Design review of a nanobody against a DUF7716 domain-containing protein

The target is a DUF7716 domain-containing protein from Eubacteriales, and the sequence used here may be a single domain of it.

Target sequence: MELRKATTLREIFGYIRELYLTSGETAVYLDNGWCVYSADESLGLDSVCYADVYPDIDDDDNEIPSPFVTEHGLCLYATDENIQDTITGCLHQKSNASEEEMLQALEYYIENDTFMVLNP

Starting nanobody, a VHH of 118 residues: QVQLQESGGGLVQAGGSLRLSCAASGYISSIRLTGWYRQAPGKEREFVAAILRSGRTIYADSVKGRFTISRDNAKNTVYLQMNSLKPEDTAVYYCAAKTTPGILPDYWGQGTQVTVSS

This is the structural model for those sequences.
């Protein structure tokens, strides 16, 4: 995952799909330690977003965003595992799952803290 | 800083079982992944299994269905239960932890020898 680079969910989904297809599900989860950040709380497929590290934790258990996240006024949109679970879950059920289906599943997961069951 | 201490290695006959343990100490709240890698003589170190901070488990294809990784959060210890062992599983097994983004762990244990006789 490239950190602190302007990107989109479409590009992130494409990156993870390619990693899954070339190197398998294990490789997807080994590329961890990042979150997706945005200026807005909701994203379309082509909205601008950024990958960066998880917030640090200070001695008082306060979250400290990275300098990049703070300087750009970004909010946490989703964790690496939110996205990885969504995409691998979609691809496991439907190998040709569309990016639109992946976004719908991710939004469902974020809103409900549960996975969307794709049609059997 | 993170310190990792492995135990449980040894000699076992093919078809047997072993359980490896990895006790973590230090700044363990920073750990995103704890796992096991192995290195056979003359080969590169390879991924075996890992458990993420969320509790998700991941396995190399060569060990799926035979090995099980688990975690005891109260003891800050990760276990690798190795069943149906084969001579090909003979290696030094390293506990590893990842605290930063990337593919490779940044903290490593000293390693424990596992030898599977035919």
């Amino acid at each position: 995952m490239e950190l602190r680079k302007a990107t989109t969910l479409r590009e992130i989904f494409g990156y993870i799909r390619e990693l899954y297809l070339t190197s398998g599900e294990t490789a997807v989860y080994l590329d961890n330690g990042w979150c997706v950040y945005s200026a807005d709380e909701s994203l379309g497929l082509d909205s601008v977003c950024y990958a960066d590290v998880y917030p640090d934790i200070d001695d008082d258990d306060n979250e400290i965003p990275s300098p990049f996240v703070t300087e750009h006024g970004l909010c946490l949109y989703a964790t690496d595992e939110n996205i990885q679970d969504t995409i691998t879950g979609c691809l496991h059920q439907k190998s040709n799952a569309s990016e639109e289906e992946m976004l719908q599943a991710l939004e469902y997961y974020i809103e409900n803290d549960t996975f969307m069951v794709l049609n059997p | 800083q993170v310190q990792l201490q492995e135990s449980g290695g040894g000699l076992v006959q093919a078809g047997g079982s072993l359980r490896l343990s990895c006790a973590a100490s230090g700044y363990i709240s920073s750990i995103r992944l704890t796992g096991w890698y192995r290195q056979a003589p003359g080969k590169e170190r390879e991924f075996v299994a890992a458990i993420l901070r969320s509790g998700r488990t991941i396995y190399a294809d060569s060990v799926k269905g035979r090995f099980t990784i688990s975690r005891d959060n109260a003891k800050n210890t990760v276990y690798l239960q190795m069943n149906s062992l084969k001579p090909e599983d003979t290696a030094v097994y390293y506990c590893a932890a990842k605290t930063t983004p990337g593919i490779l762990p940044d903290y490593w244990g000293q390693g424990t020898q596992v030898t599977v006789s035919s």

The site on the target takes in the helical residues Thr26, Tyr29, Leu30, Asp80, Glu81, Gln84 and Asp85, the strand residues Val53 and Asp56, and the loop residues Leu3, Asp31, Asn32 and Gly33. The starting nanobody meets it with all three CDR loops and the framework residue Phe47. Numbering runs sequentially along each chain and follows no antibody scheme.

Every structure and outcome here is computed, with a score of the modelled interface standing in for any experiment. Each round mutates the nanobody and compares the result with the parent sequence, meaning the best design up to that point.

Round 1 is Arg56Gly, in CDR2. The arginine lies against the target's Tyr29 and forms a salt bridge with its Asp85. Predicted binding is weaker, and the mutation is dropped. The model no longer places the nanobody with confidence, so there are no new contacts to read. Glycine gives up both the charge and the packing surface, and either loss could be responsible.

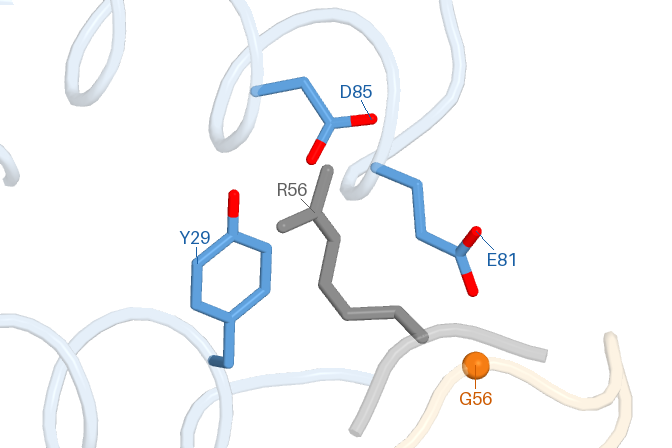
Arg56Gly beside the target's Tyr29, Glu81 and Asp85, with the old side chain in gray, the new one in orange and target residues in blue. In every panel, a dashed line is a polar contact in that particular model; the text goes by what most predictions agree on, which may be fewer bonds.

Round 2 makes Leu52Met, also in CDR2, where the leucine rests on the target's Glu81. By the score, the variant is inferior, and leucine stays. No reliable binding mode emerges. One possible reading is that methionine adds flexibility while offering nothing to the neighboring carboxylate.

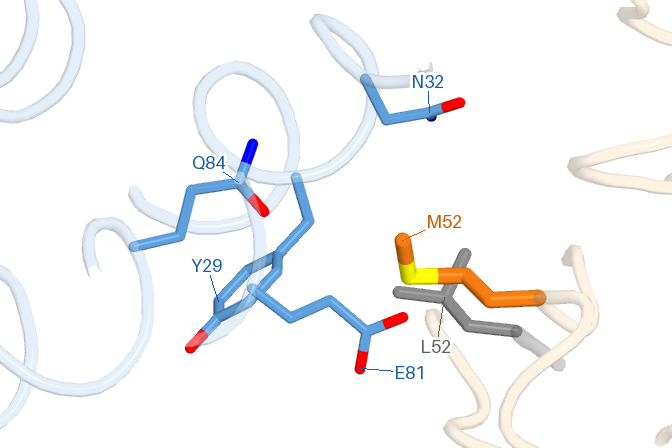
Leu52Met with the target's Tyr29, Asn32, Glu81 and Gln84.

Round 3 tests Tyr27Leu in CDR1, replacing a tyrosine that only grazes the target's Ile57. Predicted binding is essentially unchanged, so the parent sequence stands. The leucine has no consistent contact with the target, which suggests that the ring contributes little to the interface.

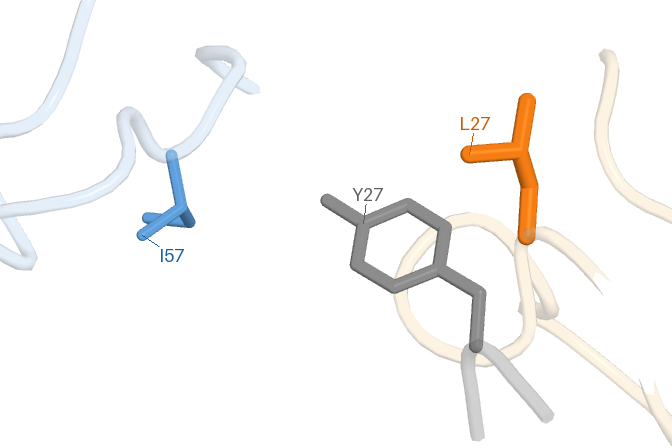
Tyr27Leu and the target's Ile57.

In round 4, Leu52Tyr puts an aromatic ring in place of the leucine that sits on the target's Glu81. This design is inferior by the score and is set aside. Its position on the target is again uncertain. Like methionine, tyrosine is larger than leucine and uncharged, so added bulk alone does not seem to serve this spot.

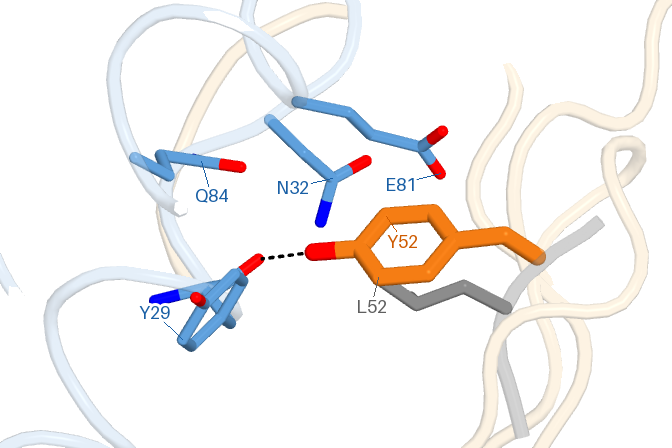
Leu52Tyr with the target's Tyr29, Asn32, Glu81 and Gln84.

Round 5 moves to CDR3 with Ile103Thr. The isoleucine makes only glancing contact with the target's Leu30. The score is about level, and the mutation is not kept. Threonine settles against the target's Asp31, and the nanobody's Lys98 gains a hydrogen bond to the backbone of target Asn32. Additional modelled contacts evidently need not add up to a better design.

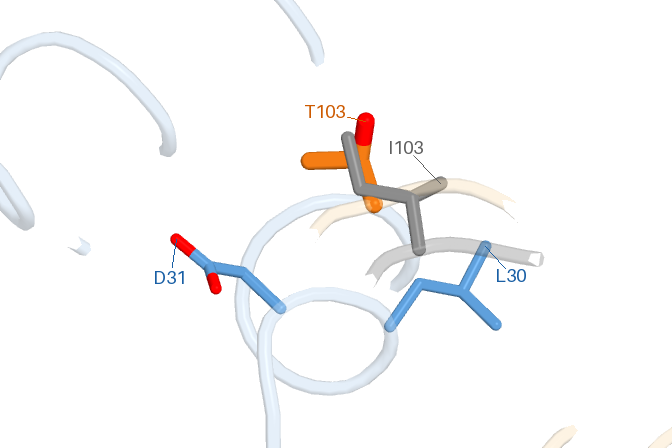
Ile103Thr next to the target's Leu30 and Asp31.

Round 6 is Arg32Phe, at a CDR1 position where the arginine leans on the target's Tyr54. Predicted binding is stronger, and this variant becomes the parent sequence. The phenylalanine packs against the target's Gly33. A glycine leaves its backbone exposed for a nonpolar group to cover, and the arginine had no salt bridge to lose, which may explain the gain.

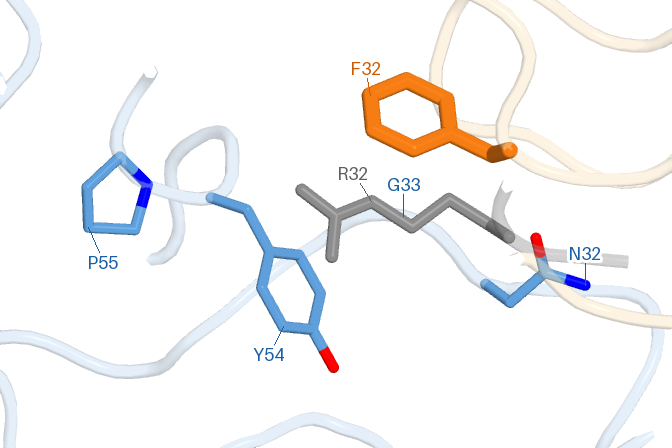
Arg32Phe among the target's Asn32, Gly33, Tyr54 and Pro55.

Round 7 combines Ser54Ala/Gly102Arg. Ser54 in CDR2 hydrogen-bonds to the target's Glu81, while Gly102 in CDR3 brushes the target's Leu30, Asp31 and Asn32. The pair is inferior by the score, and neither mutation is retained. The model cannot settle on a bound arrangement. Alanine removes a hydroxyl that serves Glu81, and arginine may crowd a close approach of CDR3, but the two effects cannot be separated.

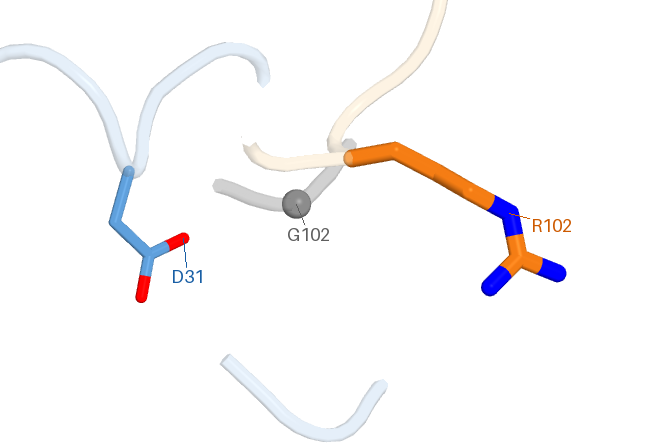
Gly102Arg, one of the round's two mutations, with the target's Asp31.

Round 8 tries Arg56Leu. In the current parent sequence, this arginine packs against the target's Tyr29 and Glu81 and forms salt bridges with both Glu81 and Asp85. The mutation weakens predicted binding and is discarded. Leucine preserves the Tyr29 contact but loses the acidic partners. Taken with the glycine variant, this suggests that a nonpolar side chain does only part of the job and that the positive charge matters.

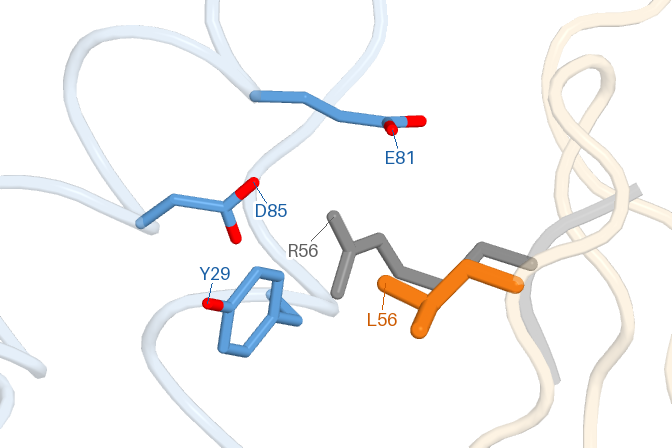
Arg56Leu facing the target's Tyr29, Glu81 and Asp85.

Round 9 changes two CDR3 residues, Lys98Ala/Pro101Asn. The lysine donates a hydrogen bond to the backbone of target Leu30, and the proline nestles against the target's Leu3, Gly33 and Val53. Predicted binding comes out weaker, leaving the parent sequence in place. Ala98 has no lasting contact with the target. Asn101 still touches Leu3 and hydrogen-bonds to the backbone of target Met1, but leaves Gly33 and Val53. The cost could lie in the lost lysine bond, the reduced packing, or both.

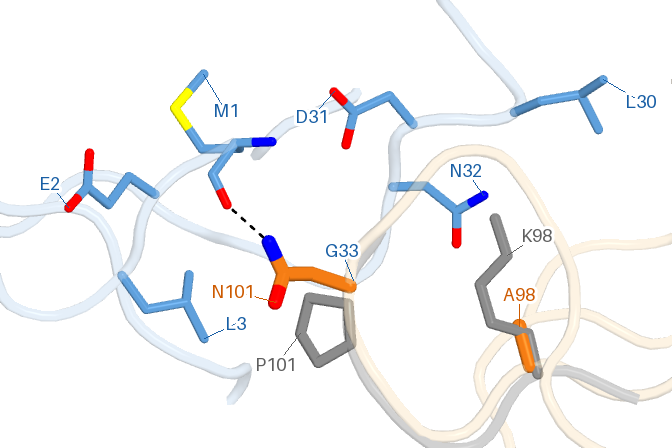
Lys98Ala/Pro101Asn with the target's Met1, Glu2, Leu3, Leu30, Asp31, Asn32 and Gly33.

Round 10 introduces Leu52Arg, at the leucine whose contact is with the target's Glu81. The result is superior by the score and is carried forward with Phe32. Arginine keeps the packing on Glu81 and adds salt bridges to the target's Glu81 and Asp85, while the nanobody's Lys98 picks up a hydrogen bond to target Asn32. Since neither methionine nor tyrosine helped here, the likely advantage is a positive charge that reaches the acidic helix.

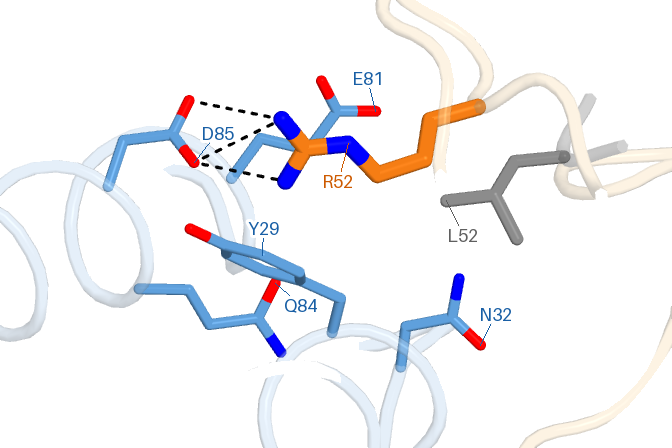
Leu52Arg with the target's Tyr29, Asn32, Glu81, Gln84 and Asp85.

Round 11 is Arg53Met, at the next position in CDR2. This arginine touches the target's Tyr54, and its backbone hydrogen-bonds to target Glu81. Predicted binding hardly moves, and arginine remains. Methionine reproduces both contacts. A main-chain bond does not require a particular side chain, and the charge here appears dispensable.

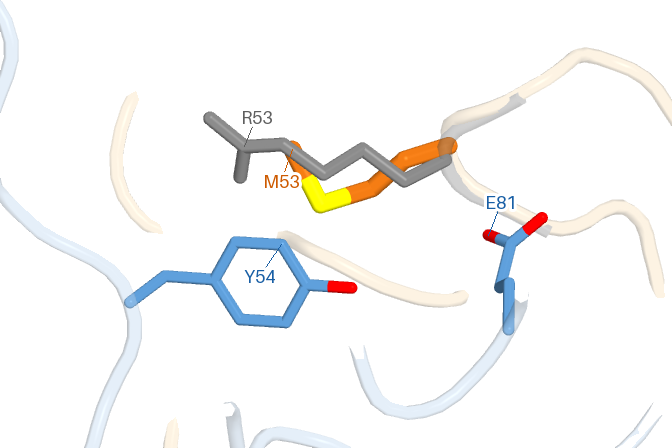
Arg53Met with the target's Tyr54 and Glu81.

Round 12 makes the single mutation Pro101Ile, at the proline that contacts the target's Leu3, Gly33 and Val53. The design is far inferior by the score and goes no further. Isoleucine keeps Leu3 and Gly33 but loses Val53, and a new hydrogen bond from the nanobody's Lys98 to the backbone of target Asn32 does not compensate. Asparagine also failed to reach Val53. Proline's compact ring and restricted backbone probably fit CDR3 to this patch in a way that hydrophobicity alone cannot.

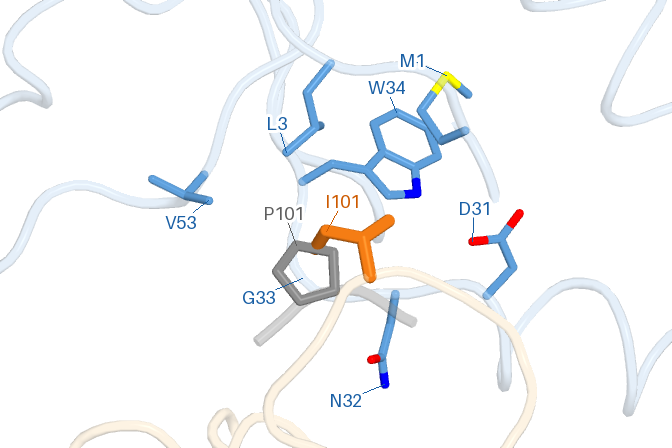
Pro101Ile with the target's Met1, Leu3, Asp31, Asn32, Gly33, Trp34 and Val53.

Round 13 tests Arg52Tyr. The arginine lies along the target's Glu81 and pairs with the charges of Glu81 and Asp85. Predicted binding is much weaker, so Arg52 is retained. The model yields no trustworthy placement of the variant. A neutral ring cannot form those salt bridges, which is the probable cause.

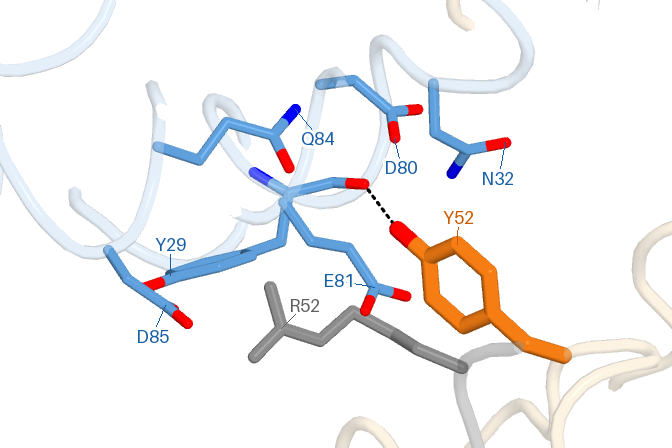
Arg52Tyr with the target's Tyr29, Asn32, Asp80, Glu81, Gln84 and Asp85.

Round 14 pairs two CDR1 mutations, Ser30Arg/Phe32Leu. The serine has no regular contact with the target, and the phenylalanine now packs on the target's Asn32 and Gly33. Together they are superior by the score, and both join Arg52 in the new parent sequence. Leu32 keeps the Gly33 contact and makes a hydrogen bond from its backbone to target Asn32, while Arg30 just reaches the target's Asp56. A smaller side chain may seat the loop better, and the extra charge may suit an acidic target, but this round cannot apportion the credit.

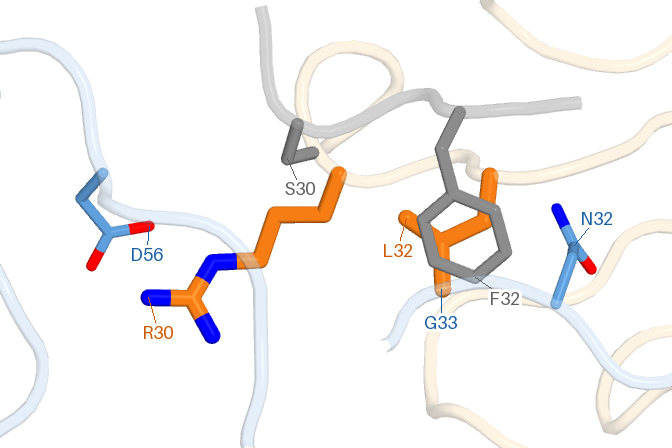
Ser30Arg/Phe32Leu with the target's Asn32, Gly33 and Asp56.

Round 15 is Leu33Gly/Arg53Tyr. The nanobody's Leu33, in CDR1, lightly touches the target's Leu30 and Asn32, and Arg53 has no persistent target contact in this parent sequence. The combination gives weaker predicted binding and is not adopted. Neither new residue holds a contact, although the nanobody's Gly102 gains a backbone-to-backbone hydrogen bond with target Asn32. Glycine might loosen CDR1, but either mutation could be at fault on this evidence.

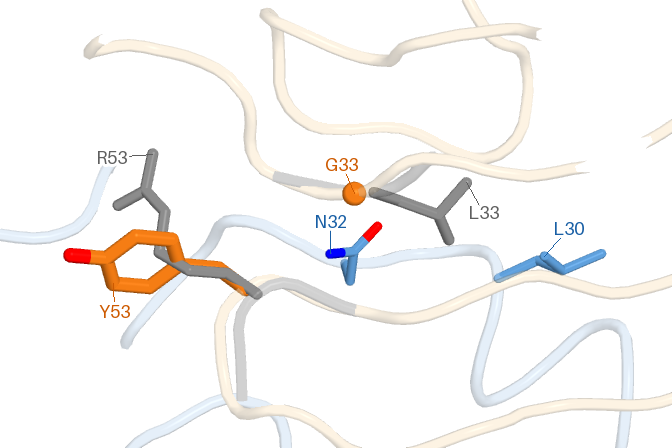
Leu33Gly/Arg53Tyr with the target's Leu30 and Asn32.

Round 16 applies Arg53Tyr alone, again replacing an arginine with no steady hold on the target. By the score it is on a par with the parent sequence, which is kept. The tyrosine also stays clear of the target, and the nanobody's Arg30 gains a hydrogen bond to the backbone of target Pro55. This points to Leu33Gly as the source of the previous loss, perhaps because the leucine supports the shape of its loop.

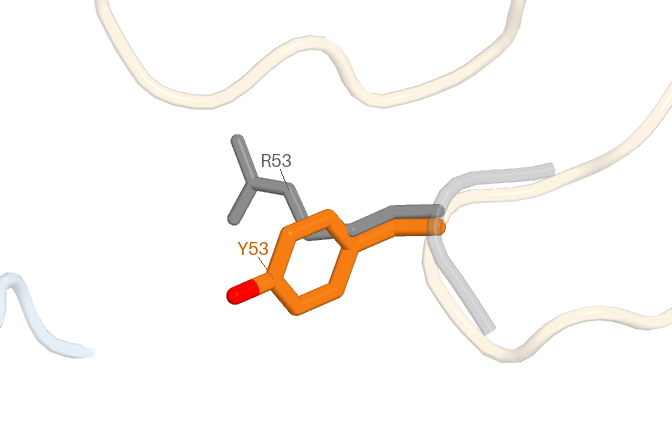
Arg53Tyr, with no target residue near enough to be drawn.

Round 17 makes Ile58Thr in CDR2, where the isoleucine packs against the target's Thr26 and Tyr29. Predicted binding weakens, and isoleucine stays. Threonine keeps Thr26 but loses Tyr29, and the nanobody's Arg52 loses a hydrogen bond to the backbone of that same tyrosine. The larger nonpolar side chain seems to cover the helix better and may help hold Arg52 in position.

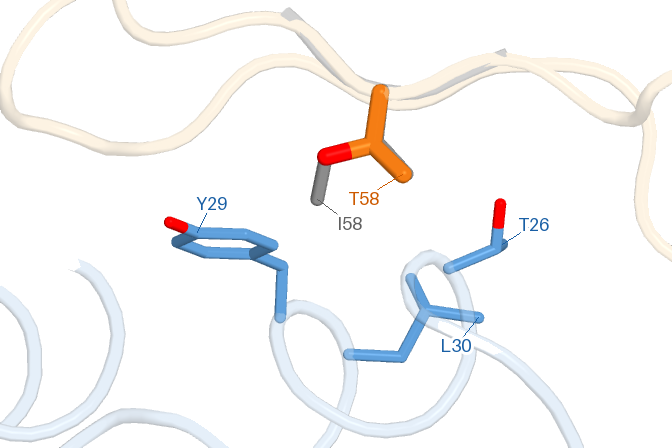
Ile58Thr against the target's Thr26, Tyr29 and Leu30.

Round 18 is Leu32Phe, with Arg30 left in place. The leucine contacts the target's Gly33 and bonds through its backbone to target Asn32. The score rates this variant inferior, so Leu32 is kept. Phenylalanine retains both interactions and adds packing on target Tyr54, and the nanobody's Gly102 gains a main-chain hydrogen bond with target Asn32. These contacts do not explain the decline. The comparison does show that leucine is favored over phenylalanine when Arg30 is present.

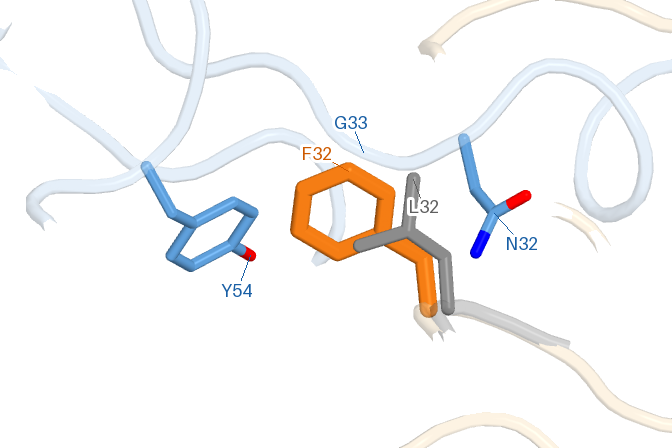
Leu32Phe with the target's Asn32, Gly33 and Tyr54.

Round 19 tries Arg52Tyr in the current parent sequence. Here the arginine forms salt bridges with the target's Asp80 and Glu81, hydrogen-bonds to its Gln84 and the backbone of its Tyr29, and packs on its Asn32 and Glu81. The variant is far inferior by the score and is rejected. Tyrosine keeps the backbone bond and packs on the target's Tyr29, Asn32 and Glu81, but the salt bridges and the Gln84 bond are gone. The nanobody's Arg56 gains a hydrogen bond to target Tyr29, while Leu32 loses its bond to target Asn32 and Ile58 leaves target Thr26. The ring apparently fills the space without replacing the charge, and disturbs other contacts as well.

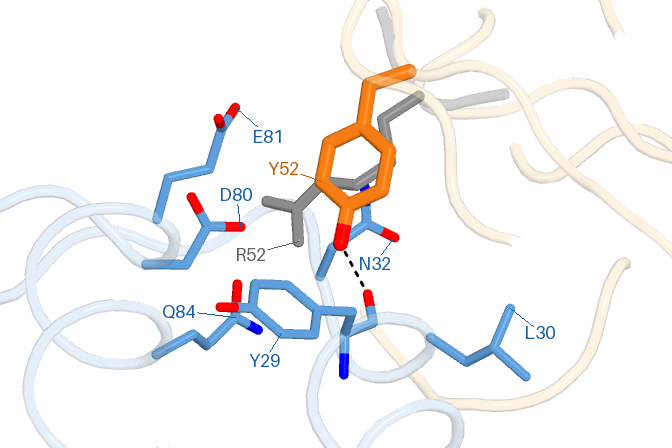
Arg52Tyr with the target's Tyr29, Leu30, Asn32, Asp80, Glu81 and Gln84.

The best design overall is the one from round 14, which differs from the start by Ser30Arg/Arg32Leu/Leu52Arg. Its predicted binding is far stronger than that of the starting nanobody, and its interface is modelled with confidence.

Final sequence: QVQLQESGGGLVQAGGSLRLSCAASGYISRILLTGWYRQAPGKEREFVAAIRRSGRTIYADSVKGRFTISRDNAKNTVYLQMNSLKPEDTAVYYCAAKTTPGILPDYWGQGTQVTVSS

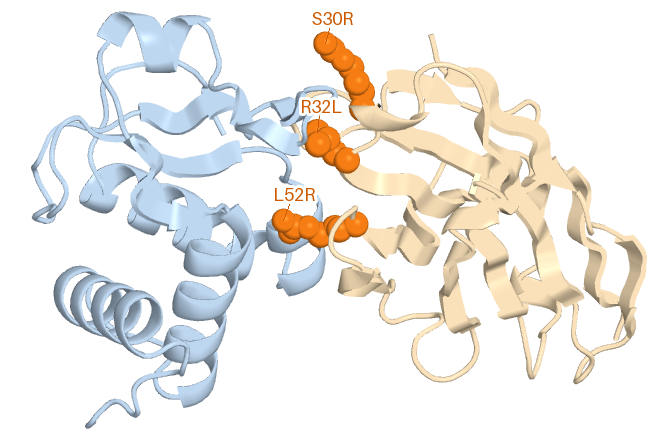
The whole final complex, with the target in pale blue, the nanobody in pale orange and the side chains that differ from the start as orange spheres.

Above all, the predictions favor positive charge from CDR2 facing the target's Asp80, Glu81 and Asp85. Arginine is the best residue tried at both nanobody positions 52 and 56, with Ser54 adding a hydrogen bond to target Glu81. Alongside, the target's Thr26, Tyr29 and Leu30 take nonpolar packing from the nanobody's Ile58 and Phe47, and a backbone hydrogen bond from its Tyr59, although Phe47 and Tyr59 were never varied.

Around the target's Asn32 and Gly33, the predictions favor a medium-sized nonpolar residue, leucine, at nanobody position 32, and proline at 101 to reach the target's Leu3 and Val53. Leu33 appears worth keeping. So do the nanobody's Ser54, Lys98, Gly102 and Arg30, though each was changed only together with another residue. Positions 27, 53 and 103 tolerate the substitutions tried, without gain. The changes to avoid are neutral residues at 52 or 56, replacement of Pro101, a smaller polar residue at 58 and glycine at 33.